Reading side-chain changes in a minibinder against a RES domain protein

The surface this binder covers is largely hydrophobic: a helical patch rich in leucine, bordered by strands that present a phenylalanine and by loops carrying isoleucine and proline, with acidic residues at the rim. It belongs to a RES domain-containing protein from Gammaproteobacteria. The 77-residue minibinder meets it with its first and third helices.

Target sequence: MTKVAWRISNYTDLSGIGGTITAGRWHHKGQPVVYLADSPATALLEVLVHFEMSIDELPDQFTLLRVELPSSASEMSVEASLPEAWPQQQQLTRSLGSQWLNESNSLLLKVPTVIVPHNCNYLFNPRHPDASLARLSVEQFPLDLRLIG

Starting binder sequence: SQYERTRAIRIEAIKALIEYTKKELKKAEKEGKGQEEAIKAYKGLLDFFDNTDLYALAYSELFEILASTLRTLKAVQ

Predicted starting complex, target first:
């Protein structure tokens, strides 16, 4: 059974170059990684949760990436390893994600979301041997109200 | 269509926030002390959504509601 994961990003590939530029909750700066969501709605919420700007400062459009992964895609999970207060412990979550990236024992790491119940995120390791098996589709995801005709 | 898909995604995101708000309200009520402002905000959001037909809203209204709901939740947490 194939797995489908989602990302809203202007980086329209799975190279993880954004991770090398900026640290995230689950990785130190300098490591290629792609953050994926289990649904388009989760992906949208993840983007909006991190905006502290007014709506007028949001980008005019988002790009929705659909990532199809083969059933053979390996997956690990951190949920059992997390304390209750994990959302406030970024040094811990960065360490766990970065260790997973360095070890490269799976293509995906399943991680919990802070705000979306019943949903999860995945970290995707571009350096894992199976990364080339992912199939990427790109969809335009307009925010500009003038595009609806 | 792209419009209909975008609309559906926004509705699903709002539904997820409604469920999140319900969970947070329950936690805040159980905790009690120091949570009065958060409880009021959560109840206000849920009352708004109980009186709003998401499927009747325009594409732009859905986005504005989504963004303002997130802002309200962030302000009380």
């Amino acid at each position: 059974m194939t797995k489908v994961a989602w990302r809203i990003s202007n980086y329209t590939d799975l190279s993880g170059i954004g991770g090398t530029i900026t640290a995230g909750r689950w990785h130190h700066k300098g490591q290629p990684v792609v953050y994926l969501a289990d649904s388009p709605a989760t992906a949208l919420l993840e983007v909006l949760v991190h905006f502290e700007m007014s709506i007028d400062e949001l980008p005019d459009q988002f790009t929705l990436l659909r990532v199809e992964l083969p059933s053979s895609a390996s997956e690990m999970s951190v949920e059992a390893s997390l304390p209750e207060a994990w959302p406030q412990q970024q040094q811990l979550t960065r360490s766990l994600g970065s260790q997973w990236l360095n070890e490269s024992n799976s293509l995906l790491l399943k991680v919990p979301t802070v705000i979306v119940p019943h949903n999860c995120n995945y970290l995707f390791n571009p350096r894992h041997p199976d990364a080339s098996l992912a199939r990427l589709s790109v969809e335009q995801f307009p925010l500009d109200l003038r595009l609806i005709g | 269509s792209q419009y209909e898909r975008t609309r559906a995604i926004r509705i699903e995101a709002i539904k997820a926030l409604i469920e999140y708000t319900k969970k947070e309200l329950k936690k805040a009520e159980k905790e009690g002390k120091g949570q009065e402002e958060a409880i009021k905000a959560y109840k206000g959001l849920l009352d708004f959504f109980d009186n709003t037909d998401l499927y009747a809203l325009a594409y732009s209204e859905l986005f504005e509601i989504l963004a303002s709901t997130l802002r309200t939740l962030k302000a009380v947490q």

Nothing here is measured; every structure and outcome is a computed prediction. Each trial mutates the best design so far, called the parent, and is compared with it.

Trial 1 makes two mutations in the first helix, E12F and Y20F. The binder's Glu12 only grazes target Ala41, while its Tyr20 rests on target Ile115 and Pro117. The variant underperforms in silico, and the model cannot place it reliably, leaving no new contacts to read. Both mutations remove polar groups, but their effects cannot be separated.

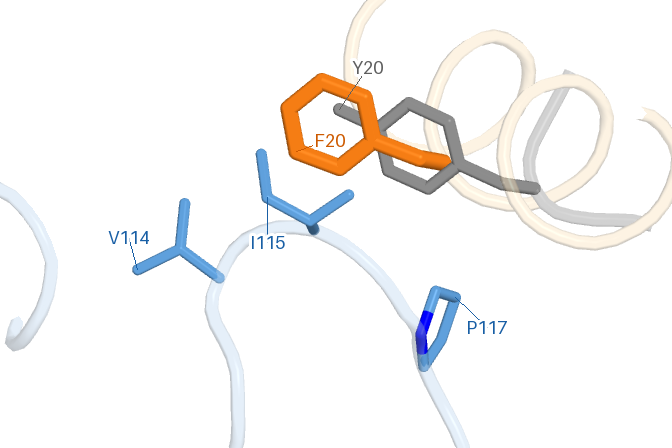
Y20F beside target Val114, Ile115 and Pro117, with the old side chain gray, the new one orange and target residues blue. Throughout, dashed lines are the polar contacts of just the one model drawn; the text counts only contacts that most of the models share.

Trial 2 tests I9M alone. Binder Ile9 sits among target Pro40, Leu44 and Phe141. By the model, this variant is less likely to bind, and its position on the target is uncertain. Methionine is also hydrophobic, so the site may depend on the compact, branched shape of isoleucine.

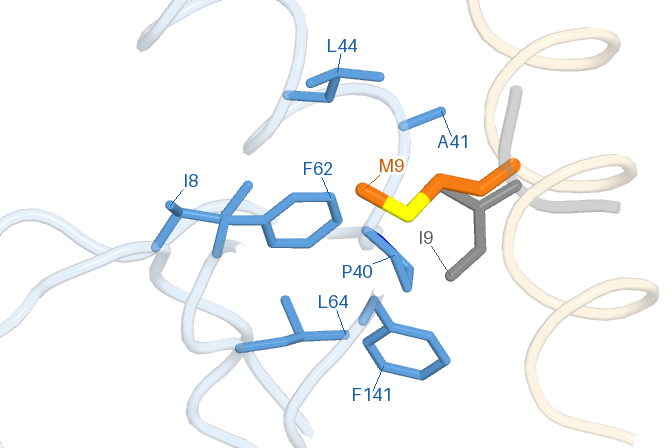
I9M among target Pro40, Ala41, Leu44 and Phe141.

Trial 3 pairs A13I with K74V. In the first helix, Ala13 lies against target Ala41 and Leu45; in the third, Lys74 forms a salt bridge with target Glu52. The pair underperforms in silico and gives no dependable complex. Crowding at binder position 13, loss of the salt bridge, or both could be responsible.

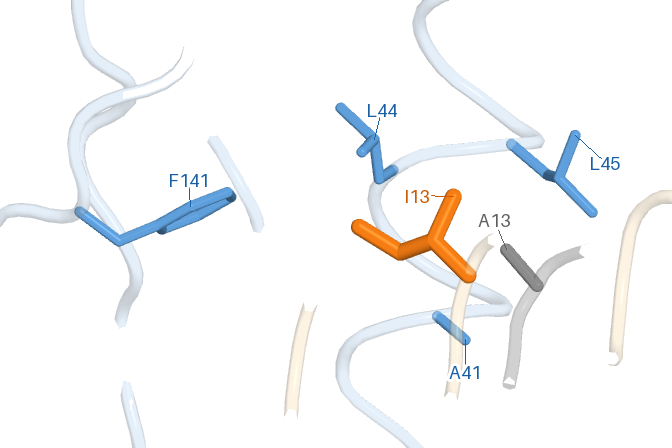
A13I with target Ala41, Leu44, Leu45 and Phe141.

Trial 4 changes only that alanine, with A13Y, opposite target Ala41 and Leu45. The result is less likely to bind, by the model, which finds no convincing placement. Alanine's methyl group lets two helices approach closely, and a tyrosine ring probably holds them apart.

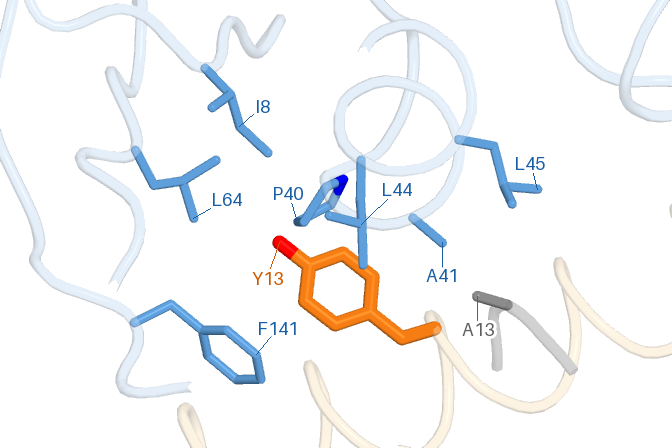
A13Y with target Pro40, Ala41, Leu44 and Leu45.

Trial 5 combines L17E and Y59M. Binder Leu17 touches target Leu45 and Ile115. Tyr59, in the third helix, hydrogen bonds to the backbone of target Pro142 and leans on target Leu145 and Ile148. This variant underperforms in silico, with no trustworthy arrangement of the two chains. Burying a glutamate between hydrophobic residues is a plausible cost, though the methionine may contribute.

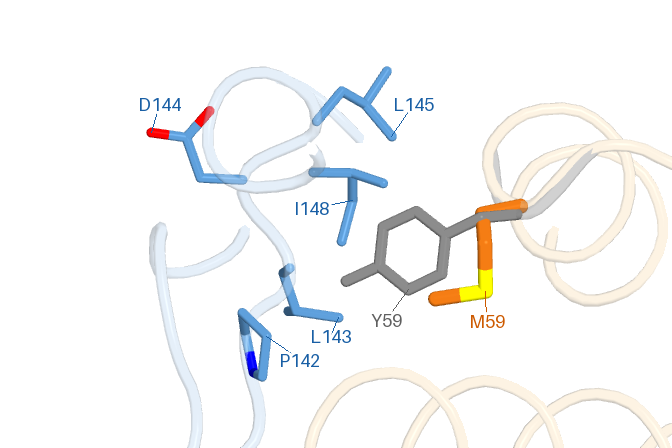
Y59M overlaid on the parent's pose, near target Pro142, Leu145 and Ile148.

Trial 6 reverses a charge in the third helix with E64K, where Glu64 lies against target Ile55. The variant outperforms the starting design in silico and becomes the parent. Lys64 only brushes Ile55, and binder Tyr3 loses its contact with target Ile148, so contacts do not explain the gain. Charge might, since Ile55 is followed in the target by the acidic Asp56 and Glu57.

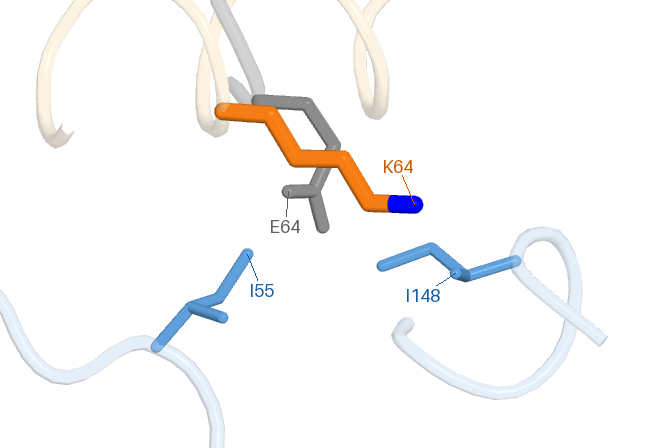
E64K near target Ile55 and Ile148.

Trial 7 introduces I9V, A13P and R71K. Binder Ile9 contacts target Pro40, Ala41, Leu44 and Phe141; binder Ala13 meets target Ala41 and Leu45; and binder Arg71 just reaches target Glu52. By the model, the variant is far less likely to bind, and no reliable complex emerges. Proline is a natural suspect because it interrupts a helix's backbone hydrogen bonds, but it is not tested alone.

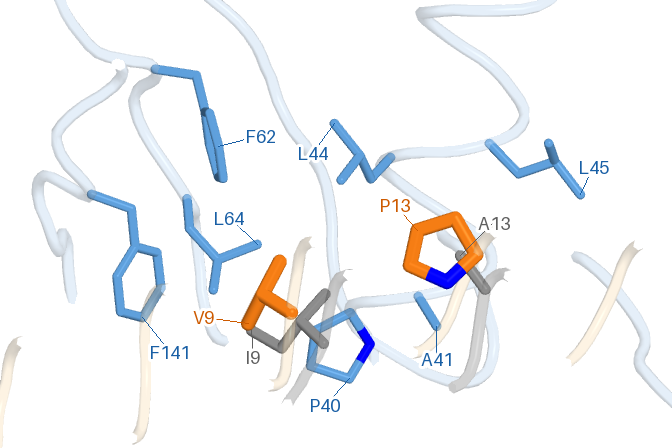
I9V and A13P with target Pro40, Ala41, Leu44, Leu45 and Phe141.

Trial 8 makes R5P and A13S. Binder Arg5 has a salt bridge to target Glu139, and binder Ala13 still faces target Ala41 and Leu45. The combination underperforms in silico. Ser13 keeps the Leu45 contact and hydrogen bonds to the Ala41 backbone, while Pro5 has no lasting partner. Nearby, binder Tyr3 gains target Leu147, and binder Gln2 loses its hydrogen bond to the backbone of target Gln140. A lost salt bridge and a disturbed helix start may outweigh the new contacts.

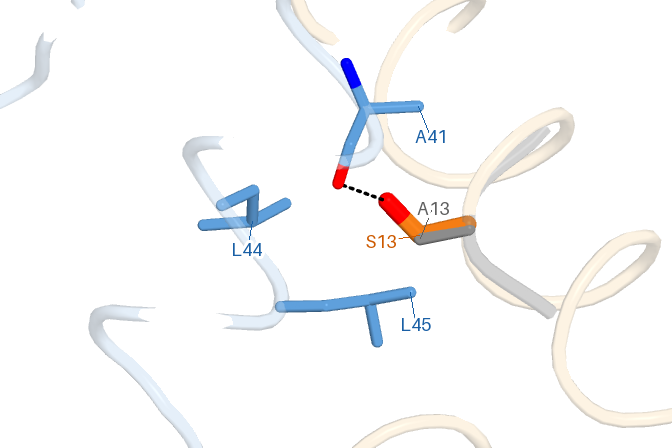
A13S facing target Ala41, Leu44 and Leu45.

Trial 9 removes a ring with Y59A. In this parent, Tyr59 rests on target Asp144 and Leu147. The variant is more likely to bind, by the model, and Y59A is carried forward. Ala59 makes no consistent contact, so the benefit may be indirect, perhaps letting the rest of the binder settle differently. The tyrosine's being dispensable here also casts more suspicion on L17E in trial 5.

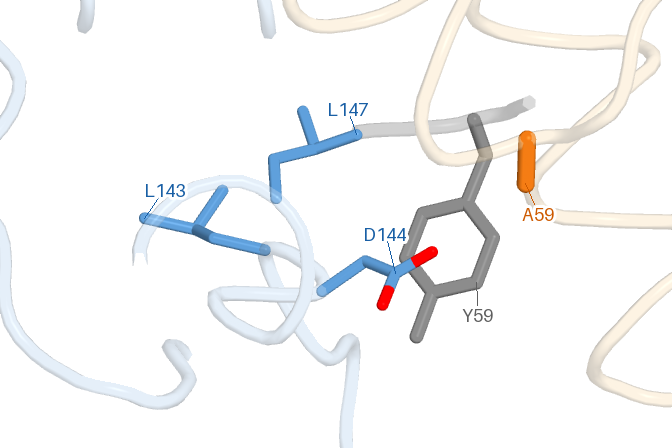
Y59A beside target Leu143, Asp144 and Leu147.

Trial 10 applies A13R and L17F to two first-helix residues that both now touch target Leu45. It underperforms in silico by a wide margin and cannot be positioned with confidence. These positions are one helical turn apart, and enlarging both probably overfills the space against the target helix.

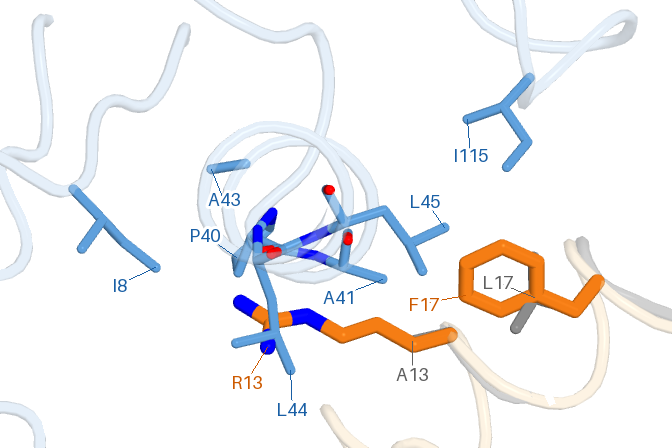
A13R and L17F overlaid on the parent's pose, with target Ala41, Leu44, Leu45 and Ile115.

Trial 11 installs tryptophans through I9W, A13W and L70W. Binder Ile9 touches target Pro40, Ala41 and Phe141, binder Ala13 touches target Leu45, and third-helix Leu70 touches target Leu45 and Leu48. The model rates this variant far less likely to bind and offers no credible complex. Even a hydrophobic surface has limited room, and these rings probably exceed it.

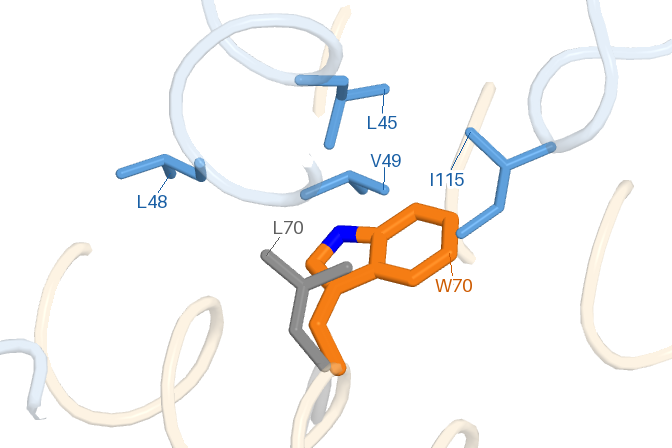
L70W overlaid on the parent's pose, with target Leu45, Leu48, Val49 and Ile115.

Trial 12 brings together R10N, K64F and R71W. Binder Arg10 hydrogen bonds to the backbone of target Pro142 and Leu143, whereas binder Lys64 and Arg71 have no stable contacts in this parent. The variant underperforms badly in silico, its placement unresolved. Asparagine may be too short to keep those bonds, and removing three positive charges may be costly near an acidic rim.

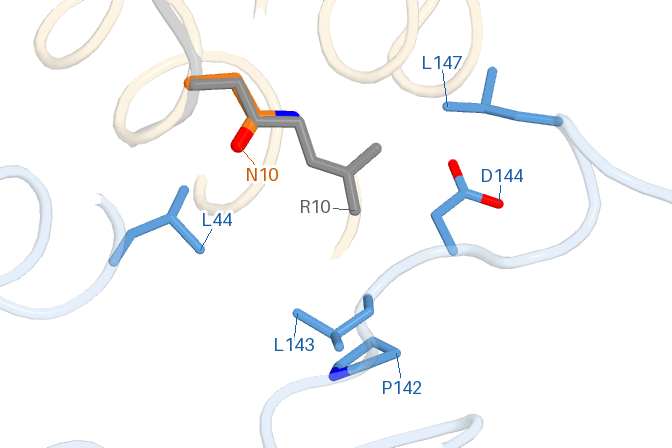
R10N overlaid on the parent's pose, near target Pro142, Leu143 and Asp144.

Trial 13 makes K23I and L66I. First-helix Lys23 lies on target Pro117, and third-helix Leu66 on target Leu44 and Leu48. The pair outperforms the parent in silico, and both mutations are kept. Ile23 retains the Pro117 contact, while Ile66 only skims target Leu44, Leu45 and Leu48. A nonpolar side chain may suit the proline ring better than lysine does, although either mutation could supply the gain.

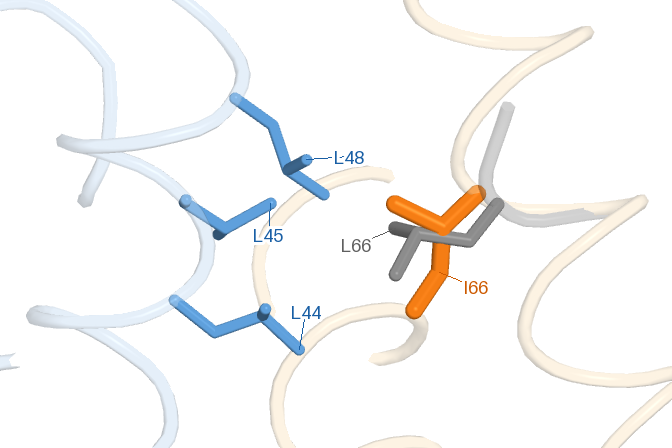
L66I opposite target Leu44, Leu45 and Leu48.

Trial 14 tests I9Y, with binder Ile9 contacting target Pro40, Ala41 and Phe141. The variant is less likely to bind, by the model. Tyr9 keeps Pro40 and Phe141 but loses Ala41, while binder Phe63 gains target Leu58. As with methionine, the likely problem is a shape that fits this spot less closely than isoleucine.

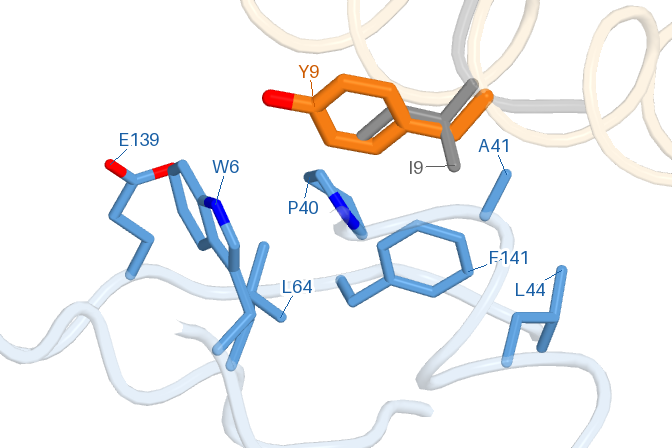
I9Y among target Pro40, Ala41, Leu44 and Phe141.

Trial 15 combines R5W, R10L and A67I. Binder Arg5 pairs with target Glu139, binder Arg10 bonds to the backbone of target Pro142 and Leu143, and third-helix Ala67 touches target Ile55. By the model, the variant is more likely to bind, and it becomes the parent. Trp5 now rests on target Leu64, Leu10 on target Phe141, and Ile67 on target Leu48. Burying more nonpolar surface appears to repay the lost polar bonds, though the credit belongs to the set.

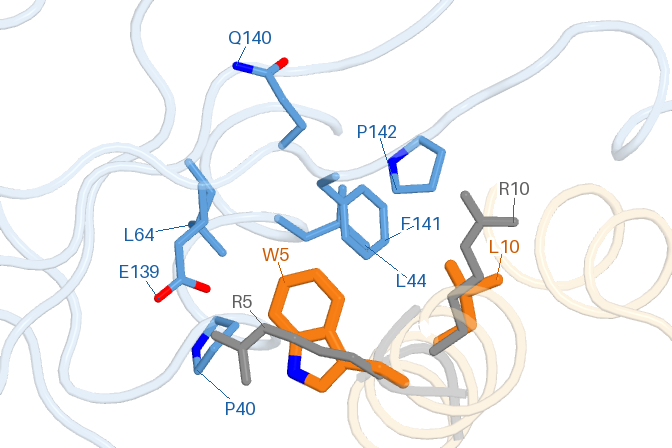
R5W and R10L with target Leu64, Glu139, Phe141 and Pro142.

Trial 16 adds a methyl group with S60T, where third-helix Ser60 touches target Leu147. The variant performs about the same in silico, and the parent is retained. Thr60 makes only glancing contact with target Leu143, suggesting that little depends on the choice between these two small residues.

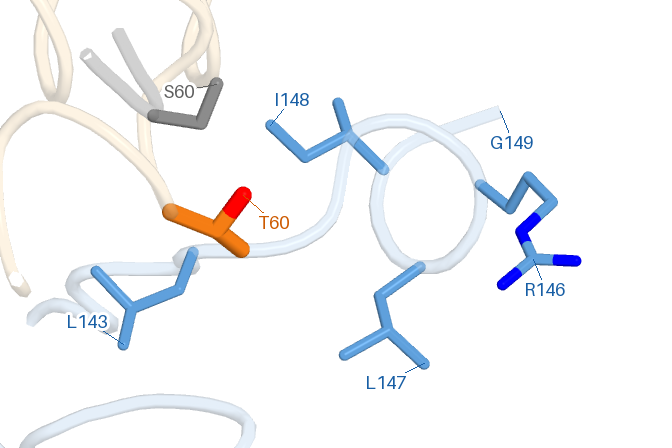
S60T near target Leu143, Leu147 and Ile148.

Trial 17 makes E12I, E19Y and F63W. Binder Glu12 grazes target Ala41, and binder Glu19 lies against target Pro117 and His118, hydrogen bonding to the histidine. Binder Phe63 nestles among target Leu48, Leu58, Leu143 and Ile148. The variant falls far short of the parent, underperforming in silico with no well-defined complex. Tryptophan may be too large for that pocket, and losing the glutamate's hydrogen bond could add to the cost.

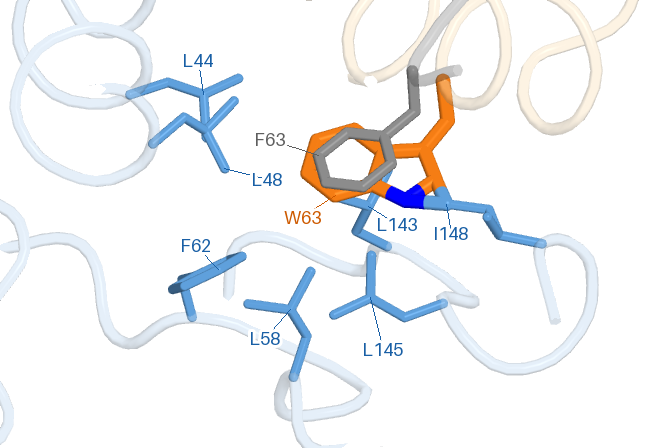
F63W among target Leu48, Leu58, Leu143 and Ile148.

Trial 18 introduces E12K, L17V and E19D. Binder Glu12 brushes target Ala41, binder Leu17 spans target Leu45 and Ile115, and binder Glu19 engages target Pro117 and His118. This variant is less likely to bind, by the model. Lys12 remains marginal, Val17 keeps only Leu45, and Asp19 loses His118 and scarcely reaches Pro117. Valine and aspartate preserve the chemistry of the residues they replace, but seem too short to hold the target's loop.

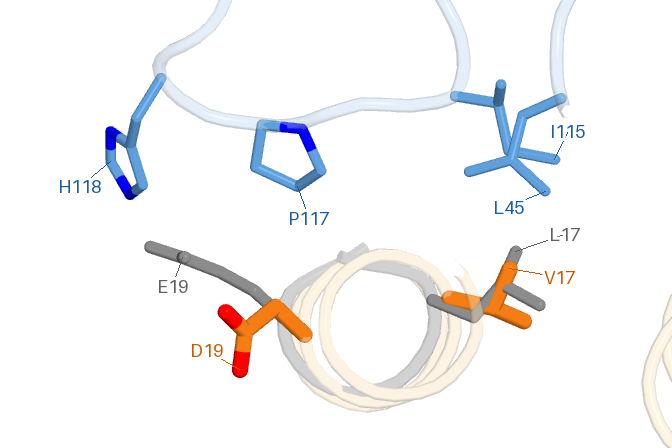
L17V and E19D with target Leu45, Ile115, Pro117 and His118.

The best design overall is the variant from trial 15, carrying R5W, R10L, K23I, Y59A, E64K, L66I and A67I. By the model, it is far more likely to bind than the starting design, and its interface is predicted with confidence.

Final binder sequence: SQYEWTRAILIEAIKALIEYTKIELKKAEKEGKGQEEAIKAYKGLLDFFDNTDLYALAASELFKIIISTLRTLKAVQ

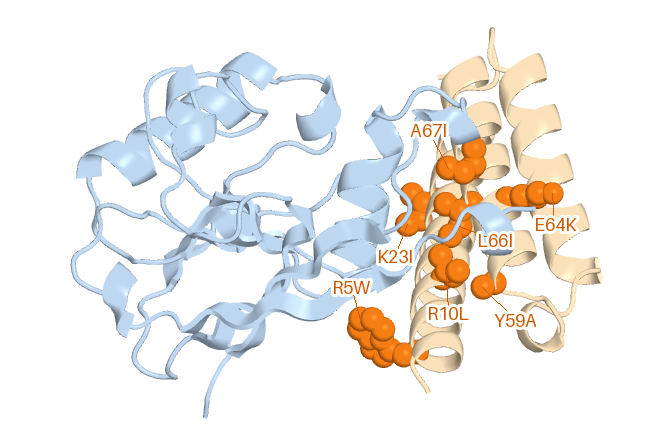
The whole final complex, with the target pale blue, the binder pale orange and side chains that differ from the start as orange spheres.

For this target, the predictions favor hydrophobic side chains matched to the space available. Along the binder's first helix, that means Ile9 and Leu10 against target Phe141, a small Ala13 against target Leu45, and Leu17 reaching from there to target Ile115. Toward the ends of that helix, Trp5 covers target Leu64, Tyr20 and Ile23 cover target Pro117, and Glu19 is long enough to hydrogen bond to target His118.

Along the third helix, the predictions favor Phe63, Ile67 and Leu70 around target Leu48, with Arg71 bonding to the backbone of target Met53. Single mutations support alanine over tyrosine at binder position 59 and lysine over glutamate at 64, which finally rests on target Ile148; the other gains are supported only in groups. The clearest things to avoid are replacing binder Ile9 with a longer or bulkier residue and enlarging binder Ala13. More tentatively, the predictions disfavor proline in the first helix, a charge at binder position 17, shorter side chains at 17 and 19, and tryptophan at 63 or 70.